Designing a nanobody against a Pseudomonas DUF1652 protein

The target is a DUF1652 domain-containing protein from Pseudomonas, possibly one domain of a longer chain.

Target sequence: MAISPLELRHIVECGFLPMQCRCSIDERGFLSIDLVDPASGRNLVAGGISVAELSTSRAIANFIAELKTKVASSSDANIRNTA

Starting nanobody: QVQLVESGGGLVQAGDSLRLSCAASGRTSSINTMAWFRQAPGKEREFVAAIRWSDGGTYYADSVRGRFTISKDNAKNTVNLRMNSLKSEDTAIYYCAASRTPGNYFIETPEFYDYWGQGTQVTVSS

Co-folded model of the target and the binder:
């Protein structure tokens, strides 16, 4: 049972808070995302994410956590922030 | 450490084709994605194309989709960019980049790439 594109977009955008997240899903089922960390002003742009790979709550949570960590490492200039 | 070396740049005329290569050496098993970026004089470095090492999945900037093809040669740890129908606006230094970030997505933001080559010049004259 697939999550609707609207539900997926909502889950992803809410999951990134307080980071600003704009995401879109095209008609072929690929997600694009633009993240901005409001504290630092740093951003990450990514695309080509297959919605099929985001079909479970665990996959969505892992995706969100990974990108949050990536942006936080860049924005803080703390070289030991993540491994 | 990973070292990336680009080759294949040069001077060509509009409408021509050119093939760039990027050879990776060192601890290459840590690489998840390889990508090409380019930087024209006075402009910021921009994303061109990327390929995921594990499955060969590809992703292209809109400005090059349909004209450029990224591919990999696993036996040689090499990524190629075949550039067809070149235009003067494709003139730039082309950089190979690699990311250790796992996942099924392609990062377009240069600051998140871990390894970079020194670049190869592509000049397209009219």
């Amino acid at each position: 049972m697939a999550i609707s594109p609207l539900e997926l977009r909502h889950i992803v955008e809410c999951g990134f808070l307080p980071m600003q997240c704009r995401c879109s899903i095209d008609e072929r089922g690929f997600l694009s995302i633009d993240l901005v960390d409001p504290a630092s002003g740093r951003n990450l742009v990514a695309g080509g994410i297959s919605v099929a790979e985001l079909s479970t709550s665990r996959a969505i949570a892992n995706f969100i956590a990974e990108l949050k960590t990536k942006v936080a490492s860049s924005s803080d200039a703390n070289i030991r922030n993540t491994a | 450490q990973v070292q990336l070396v680009e080759s294949g740049g040069g001077l060509v005329q509009a409408g021509d084709s050119l093939r760039l290569s990027c050879a990776a050496s060192g601890r290459t098993s840590s690489i998840n994605t390889m990508a090409w970026f380019r930087q024209a004089p006075g402009k910021e470095r921009e994303f061109v194309a990327a390929i995921r090492w594990s499955d060969g999945g590809t992703y292209y900037a809109d400005s090059v989709r349909g004209r450029f093809t990224i591919s990999k040669d696993n036996a040689k740890n090499t990524v190629n960019l075949r550039m067809n129908s070149l235009k003067s606006e494709d003139t730039a230094i082309y950089y190979c980049a690699a990311s250790r970030t796992p996942g099924n997505y392609f990062i377009e933001t240069p600051e998140f790439y871990d390894y970079w080559g020194q670049g190869t010049q592509v000049t397209v004259s009219s």

The site on the target centers on a strand from Asn43 to Ala46 and the loop after it, Gly47 to Ile49, flanked by helical residues including Glu53, Phe63, Glu66, Leu67 and Lys70. The nanobody approaches mainly with its CDR3 loop, where all edits lie unless noted. Numbering runs sequentially along each chain, not by an antibody scheme.

All structures and binding effects here are computed, and none is measured in a laboratory. Each round edits the nanobody and compares the result with the incumbent, the best design so far.

What comes of glutamate in place of Tyr105, leucine in place of Ile107, serine in place of Glu108 and tyrosine in place of Asp114? Tyr105 rests on the target's Ile49, Phe63 and Leu67, Ile107 on Lys70, and Glu108 pairs backbones with Val45; Asp114 has no lasting partner. The result is a large predicted loss, with no reliable placement on the target. A charge against that hydrophobic patch is a plausible cause, though the edits cannot be separated.

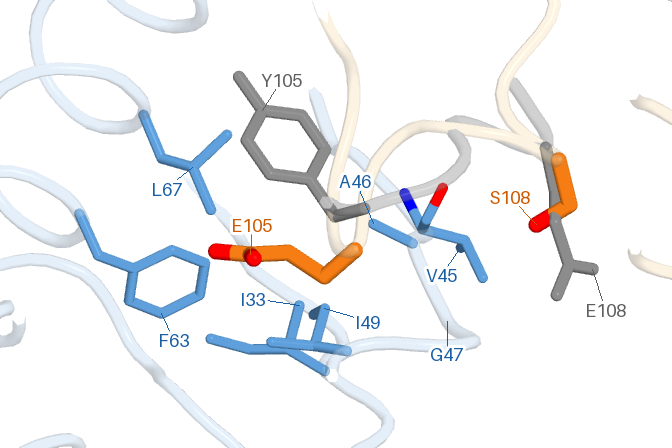
Glutamate at 105 and serine at 108, overlaid on the earlier pose near Val45, Ile49, Phe63 and Leu67, with old side chains gray, new ones orange and target residues blue. These views use one predicted model apiece and draw its polar contacts as dashes; a bond that most other predictions lack is treated as absent in the text.

How about aspartate in place of Pro102, which only grazes the target's Glu66? This brings a predicted gain and becomes the incumbent. The aspartate also just grazes Glu66, and the two share a negative charge, so the contacts do not explain the improvement.

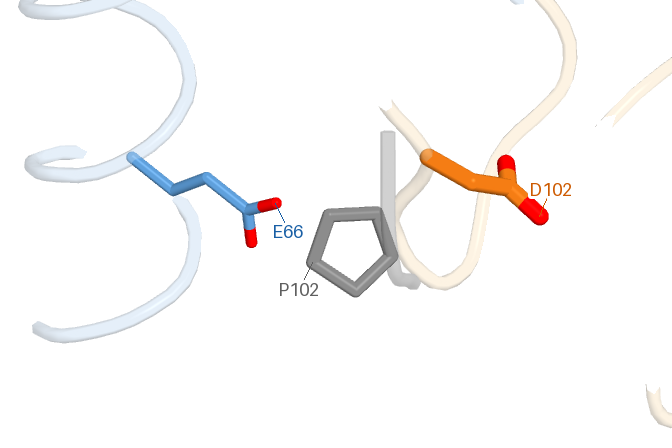
Aspartate in place of Pro102, beside the target's Glu66.

What happens with glutamine in place of Thr101, which lies against the target's Lys70 and hydrogen-bonds to it? The prediction is essentially level, and the incumbent stays. Glutamine makes no lasting contact, while the nanobody's Ile107 picks up the target's Leu44. The threonine's bond seems dispensable, or perhaps the new packing offsets it.

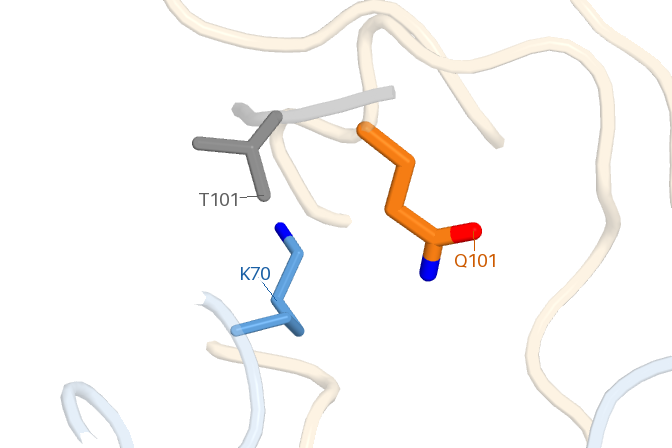
Glutamine in place of Thr101, with the target's Lys70.

And valine in place of Ile107, another neighbor of the target's Lys70? Again there is no real predicted change, and the edit is dropped. Valine still meets Lys70, suggesting that a slightly shorter branched hydrocarbon suffices there.

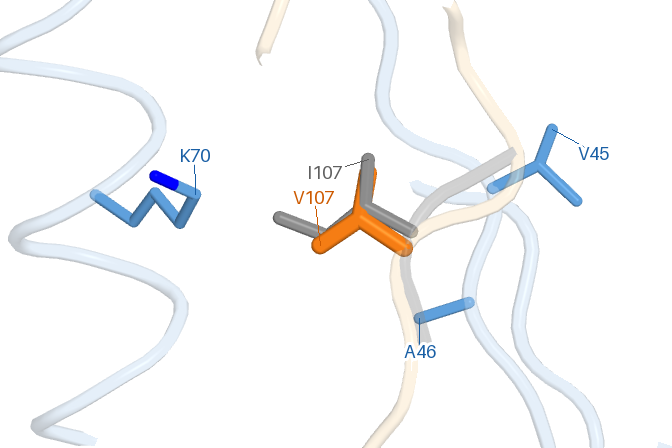
Valine in place of Ile107, near the target's Val45, Ala46 and Lys70.

The next round puts aspartate in place of Arg100, isoleucine in place of Thr101, valine in place of Glu108 and serine in place of Thr109. Arg100 brushes the target's Arg80, Thr101 bonds to Lys70, and the other two bond to the backbone of Val45. How does it fare? It suffers a large predicted loss. Yet Asp100 forms a salt bridge with Lys70, Ile101 leans on that lysine, and both bonds to Val45 survive. Apart from the missing threonine bond, which seemed dispensable, little in the contacts accounts for the drop.

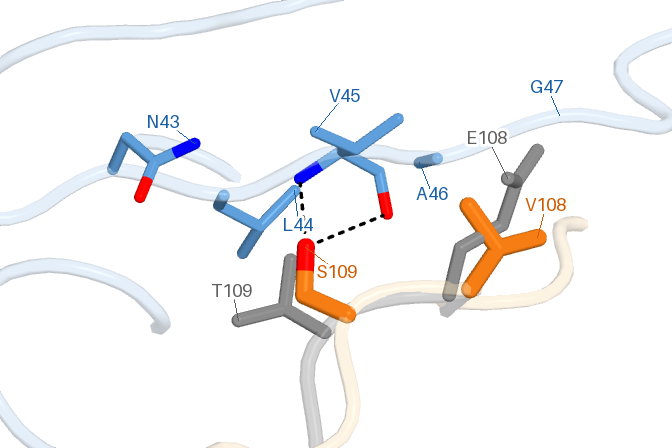
Valine at 108 and serine at 109, along the target's Asn43 to Gly47.

What about aspartate in place of Ser29 in CDR1, tryptophan in place of Tyr59 in CDR2, glutamine in place of Thr101 and leucine in place of Glu108? Ser29 has no steady partner, Tyr59 covers the target's Gly47 and Gly48, Thr101 holds Lys70, and Glu108 lies along Val45. Together they yield a predicted gain, and all four carry forward. Trp59 extends to the target's Arg28 and Phe30, and Leu108 keeps the backbone bond while adding Ala46. Asp29 and Gln101 make no lasting contact, and the nanobody's Phe112 leaves the target's Val71. Broader nonpolar packing may be the reason, but this round credits no single edit.

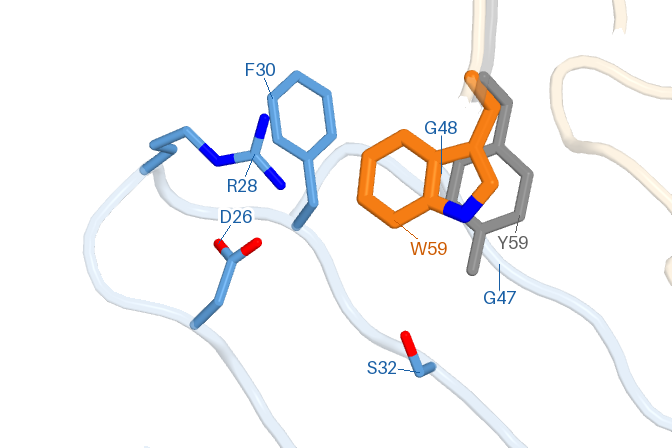
Tryptophan in place of Tyr59, with the target's Arg28, Phe30, Gly47 and Gly48.

Now consider phenylalanine in place of Tyr105, methionine in place of Thr109, leucine in place of Phe112 and glutamate in place of Asp114. In the incumbent, Tyr105 touches the target's Ile49 and Leu67 and hydrogen-bonds to Glu66, Thr109 bonds to Val45, Phe112 sits on Leu44, Lys70 and Ser74, and Asp114 is free. What follows? The predicted loss is large, and no dependable pose emerges. Removing two hydrogen-bonding hydroxyls and an aromatic ring may be too much at once.

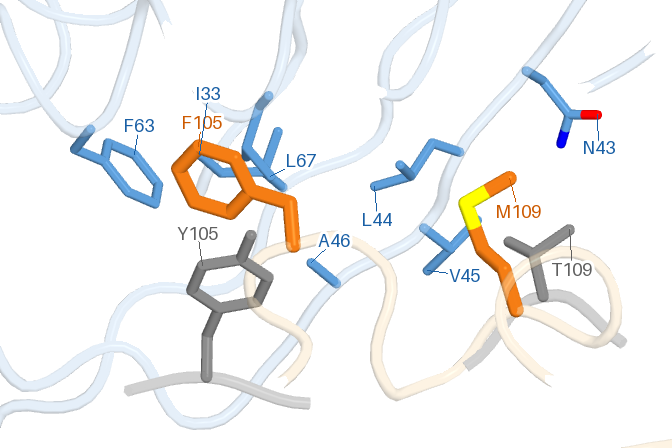
Phenylalanine at 105 and methionine at 109, overlaid on the earlier pose near the target's Val45, Phe63 and Leu67.

What of arginine in place of Tyr105, alanine in place of Phe106, lysine in place of Leu108 and asparagine in place of Asp114? Tyr105 fills its patch by the target's Leu67, Phe106 pairs backbones with Gly47, Leu108 covers Val45 and Ala46, and Asp114 has no partner. A large predicted loss follows, with the binding position uncertain. Two positive charges on largely nonpolar surface could be responsible, as could the missing ring at 106.

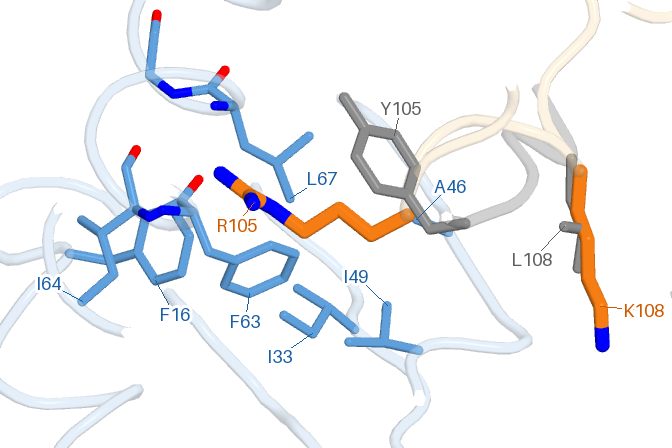
Arginine at 105 and lysine at 108, overlaid on the earlier pose near the target's Ala46, Ile49, Phe63 and Leu67.

Take threonine in place of Ile107, aspartate in place of Leu108, serine in place of Thr109 and serine in place of Glu111. The first three line the target's Leu44 to Ala46, with Ile107 also on Lys70, while Glu111 has no steady contact. Where does this lead? It leads to a large predicted loss and no trustworthy complex. The stretch facing the strand becomes more polar, which probably weakens its packing, though the blame cannot be divided.

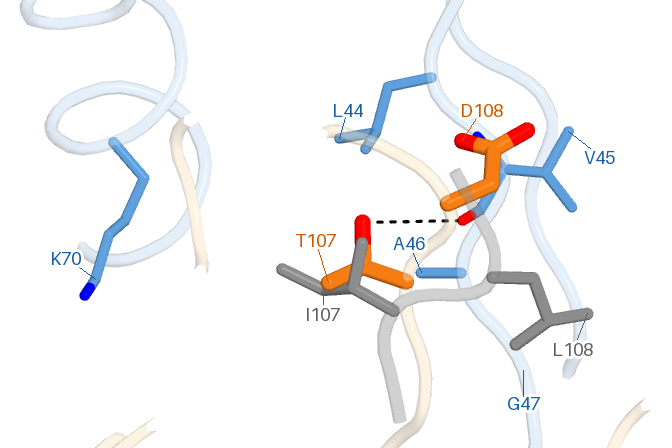
Aspartate at 108 and threonine at 107, with the target's Leu44 to Gly47 and Lys70.

What does methionine do in place of Asn104, which hydrogen-bonds to the target's Glu53? This one edit causes a large predicted loss and leaves the pose unresolved. Methionine's side chain cannot donate a hydrogen bond, so an anchor may be gone.

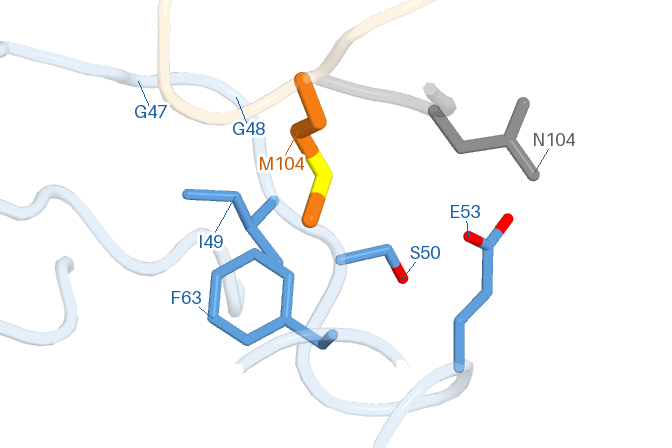
Methionine in place of Asn104, overlaid on the earlier pose near the target's Ile49, Glu53 and Phe63.

Suppose tyrosine goes in place of Asn104, leucine in place of Phe106, threonine in place of Ile107 and asparagine in place of Thr109, whose target partners are Glu53, Gly47, Leu44 with Lys70, and Val45, respectively. What then? The design shows a large predicted loss, without a credible docking position. Replacing Asn104 might be enough, given the methionine result, but the other edits may contribute.

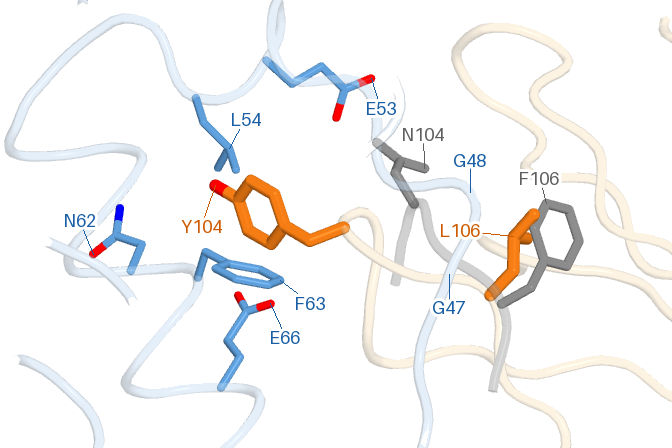
Tyrosine at 104 and leucine at 106, with the target's Gly47, Gly48, Glu53 and Phe63.

How does glutamine fare in place of Trp59, which spans the target's Arg28, Phe30, Gly47 and Gly48? It gives a predicted loss. Glutamine only skims the glycines, and the nanobody's framework Arg65 loses touch with Arg28. A broad ring seems to suit this surface, where glycines leave the backbone exposed.

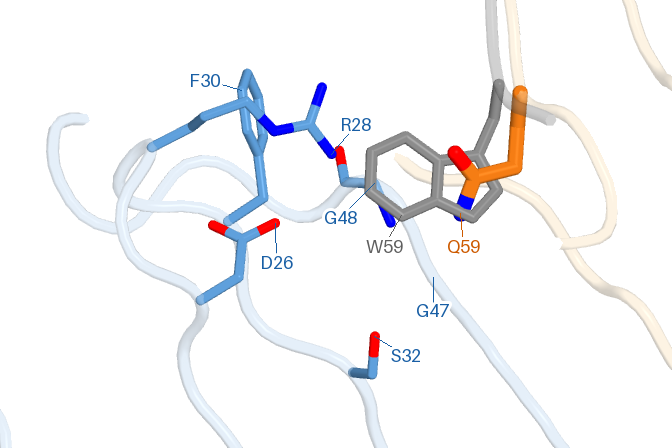
Glutamine in place of Trp59, with the target's Arg28, Phe30, Gly47 and Gly48.

And glycine in place of Phe112, which rests on the target's Leu44, Lys70 and Ser74? Here too the answer is a predicted loss. Gly112 makes a backbone hydrogen bond to Lys70 and its neighbors find new contacts, while Trp59 slips off the target's Gly47. The rearrangement apparently cannot replace the ring's packing.

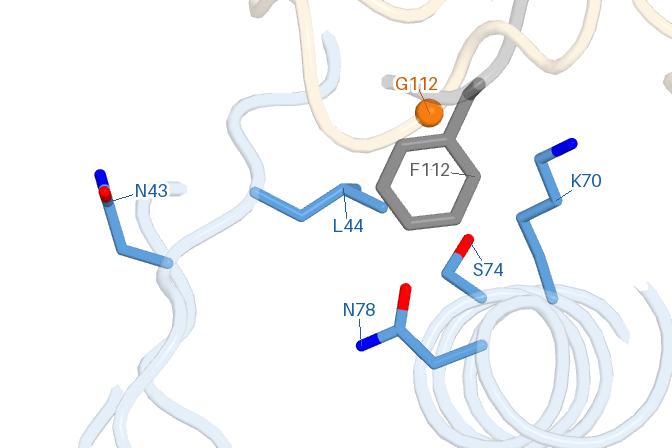
Glycine in place of Phe112, near the target's Leu44, Lys70 and Ser74.

What happens with serine alone in place of Thr109, which bonds to the backbone of the target's Val45? The predicted loss is large, and the pose becomes uncertain. Serine retains a hydroxyl and made this bond in an earlier variant that also did poorly, so threonine's methyl group may matter, perhaps by steadying the loop.

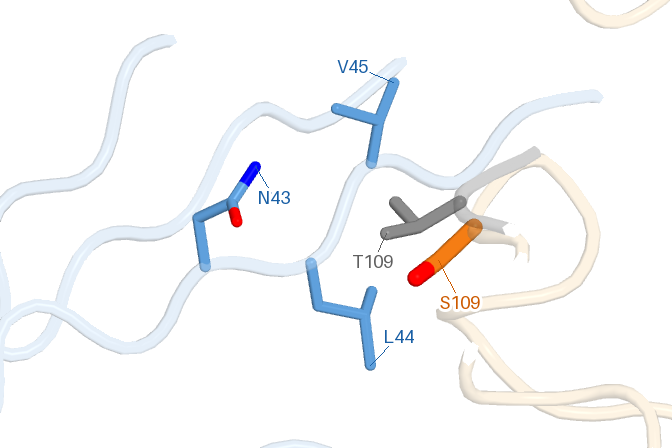
Serine in place of Thr109, overlaid on the earlier pose beside the target's Asn43, Leu44 and Val45.

What about glutamate in place of Leu108, restoring the starting residue over the target's Val45 and Ala46? Out comes a large predicted loss, with no settled pose. Leucine likely suits these nonpolar neighbors better. Glutamate did dock in the earlier designs, however, so its cost seems to depend on the accompanying edits.

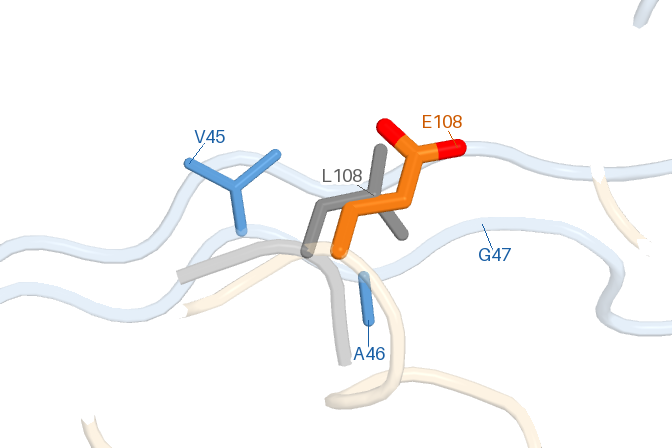
Glutamate in place of Leu108, overlaid on the earlier pose by the target's Val45, Ala46 and Gly47.

How does valine do in place of Phe106, whose contact is a backbone bond with the target's Gly47? It takes a large predicted loss. The bond persists, but the nanobody's Trp59 and Arg65 both leave the target's Arg28. The ring may help organize the binding surface, an indirect role the contacts only suggest.

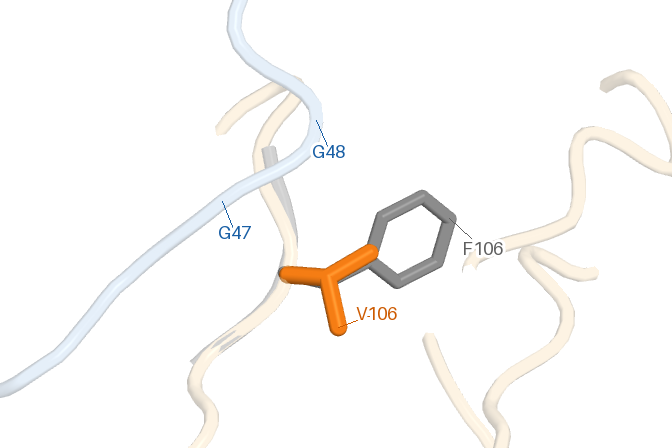
Valine in place of Phe106, with the target's Gly47 and Gly48.

What of histidine in place of Asn104, the partner of the target's Glu53? The outcome is a large predicted loss, and the nanobody cannot be placed reliably. Histidine can donate hydrogen bonds, so with methionine and tyrosine also faring poorly, asparagine's compact shape probably counts as well as its polarity.

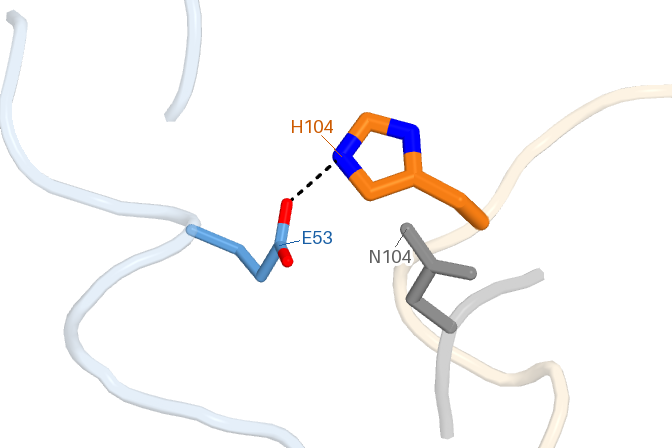
Histidine in place of Asn104, with the target's Glu53.

And what does glycine do in place of Glu111, which has no lasting contact with the target? It earns a predicted gain and becomes the incumbent. Gly111 forms a backbone hydrogen bond to the target's Asn78, possibly because its flexibility lets the loop draw closer.

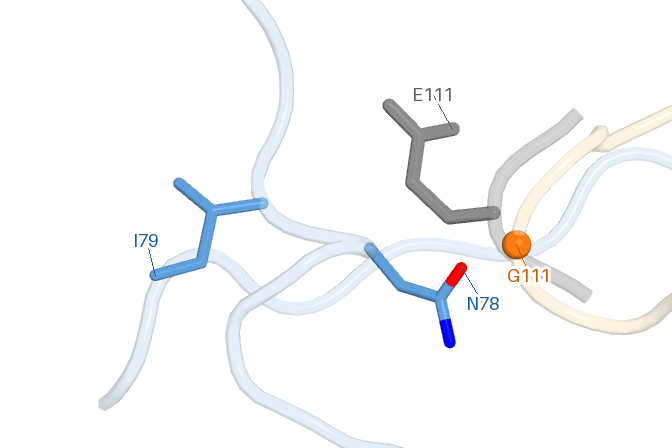
Glycine in place of Glu111, near the target's Asn78 and Ile79.

That design is the best overall, a large predicted gain over the start with a confidently modelled interface. It carries Asp29, Trp59, Gln101, Asp102, Leu108 and Gly111.

Final nanobody: QVQLVESGGGLVQAGDSLRLSCAASGRTDSINTMAWFRQAPGKEREFVAAIRWSDGGTWYADSVRGRFTISKDNAKNTVNLRMNSLKSEDTAIYYCAASRQDGNYFILTPGFYDYWGQGTQVTVSS

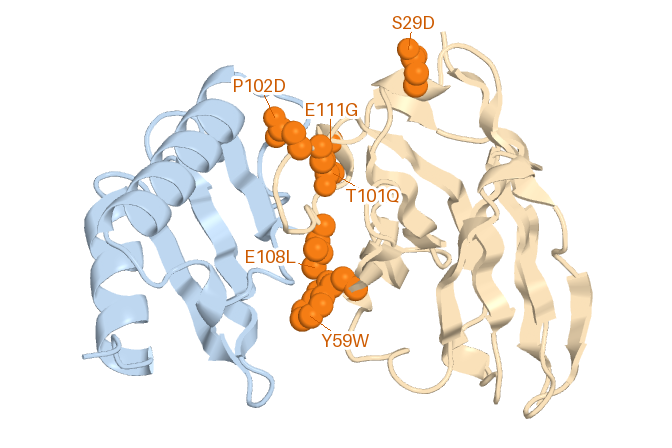
The final complex, with the target pale blue, the nanobody pale orange and side chains that differ from the start as orange spheres.

The predictions favor a CDR3 that lies along the target's Val45 to Gly47, pairing backbones through nanobody positions 106 and 108 and hydrogen-bonding through threonine at 109. They prefer phenylalanine at 106, leucine at 108 and a branched hydrocarbon at 107. Asparagine at 104 serves the target's Glu53, tryptophan at 59 covers Arg28, Phe30 and the glycine pair, and phenylalanine at 112 covers Leu44 and Lys70. Tyrosine at 105 fits Ile49, Glu66 and Leu67, though it is never edited alone. Glycine at 111 and aspartate at 102 are also favored, the latter for unclear reasons, while 101 can do without its threonine.

The predictions argue against shrinking the rings at 59, 106 and 112, enlarging 104 or putting charge at 108, and they reject even the modest step to serine at 109.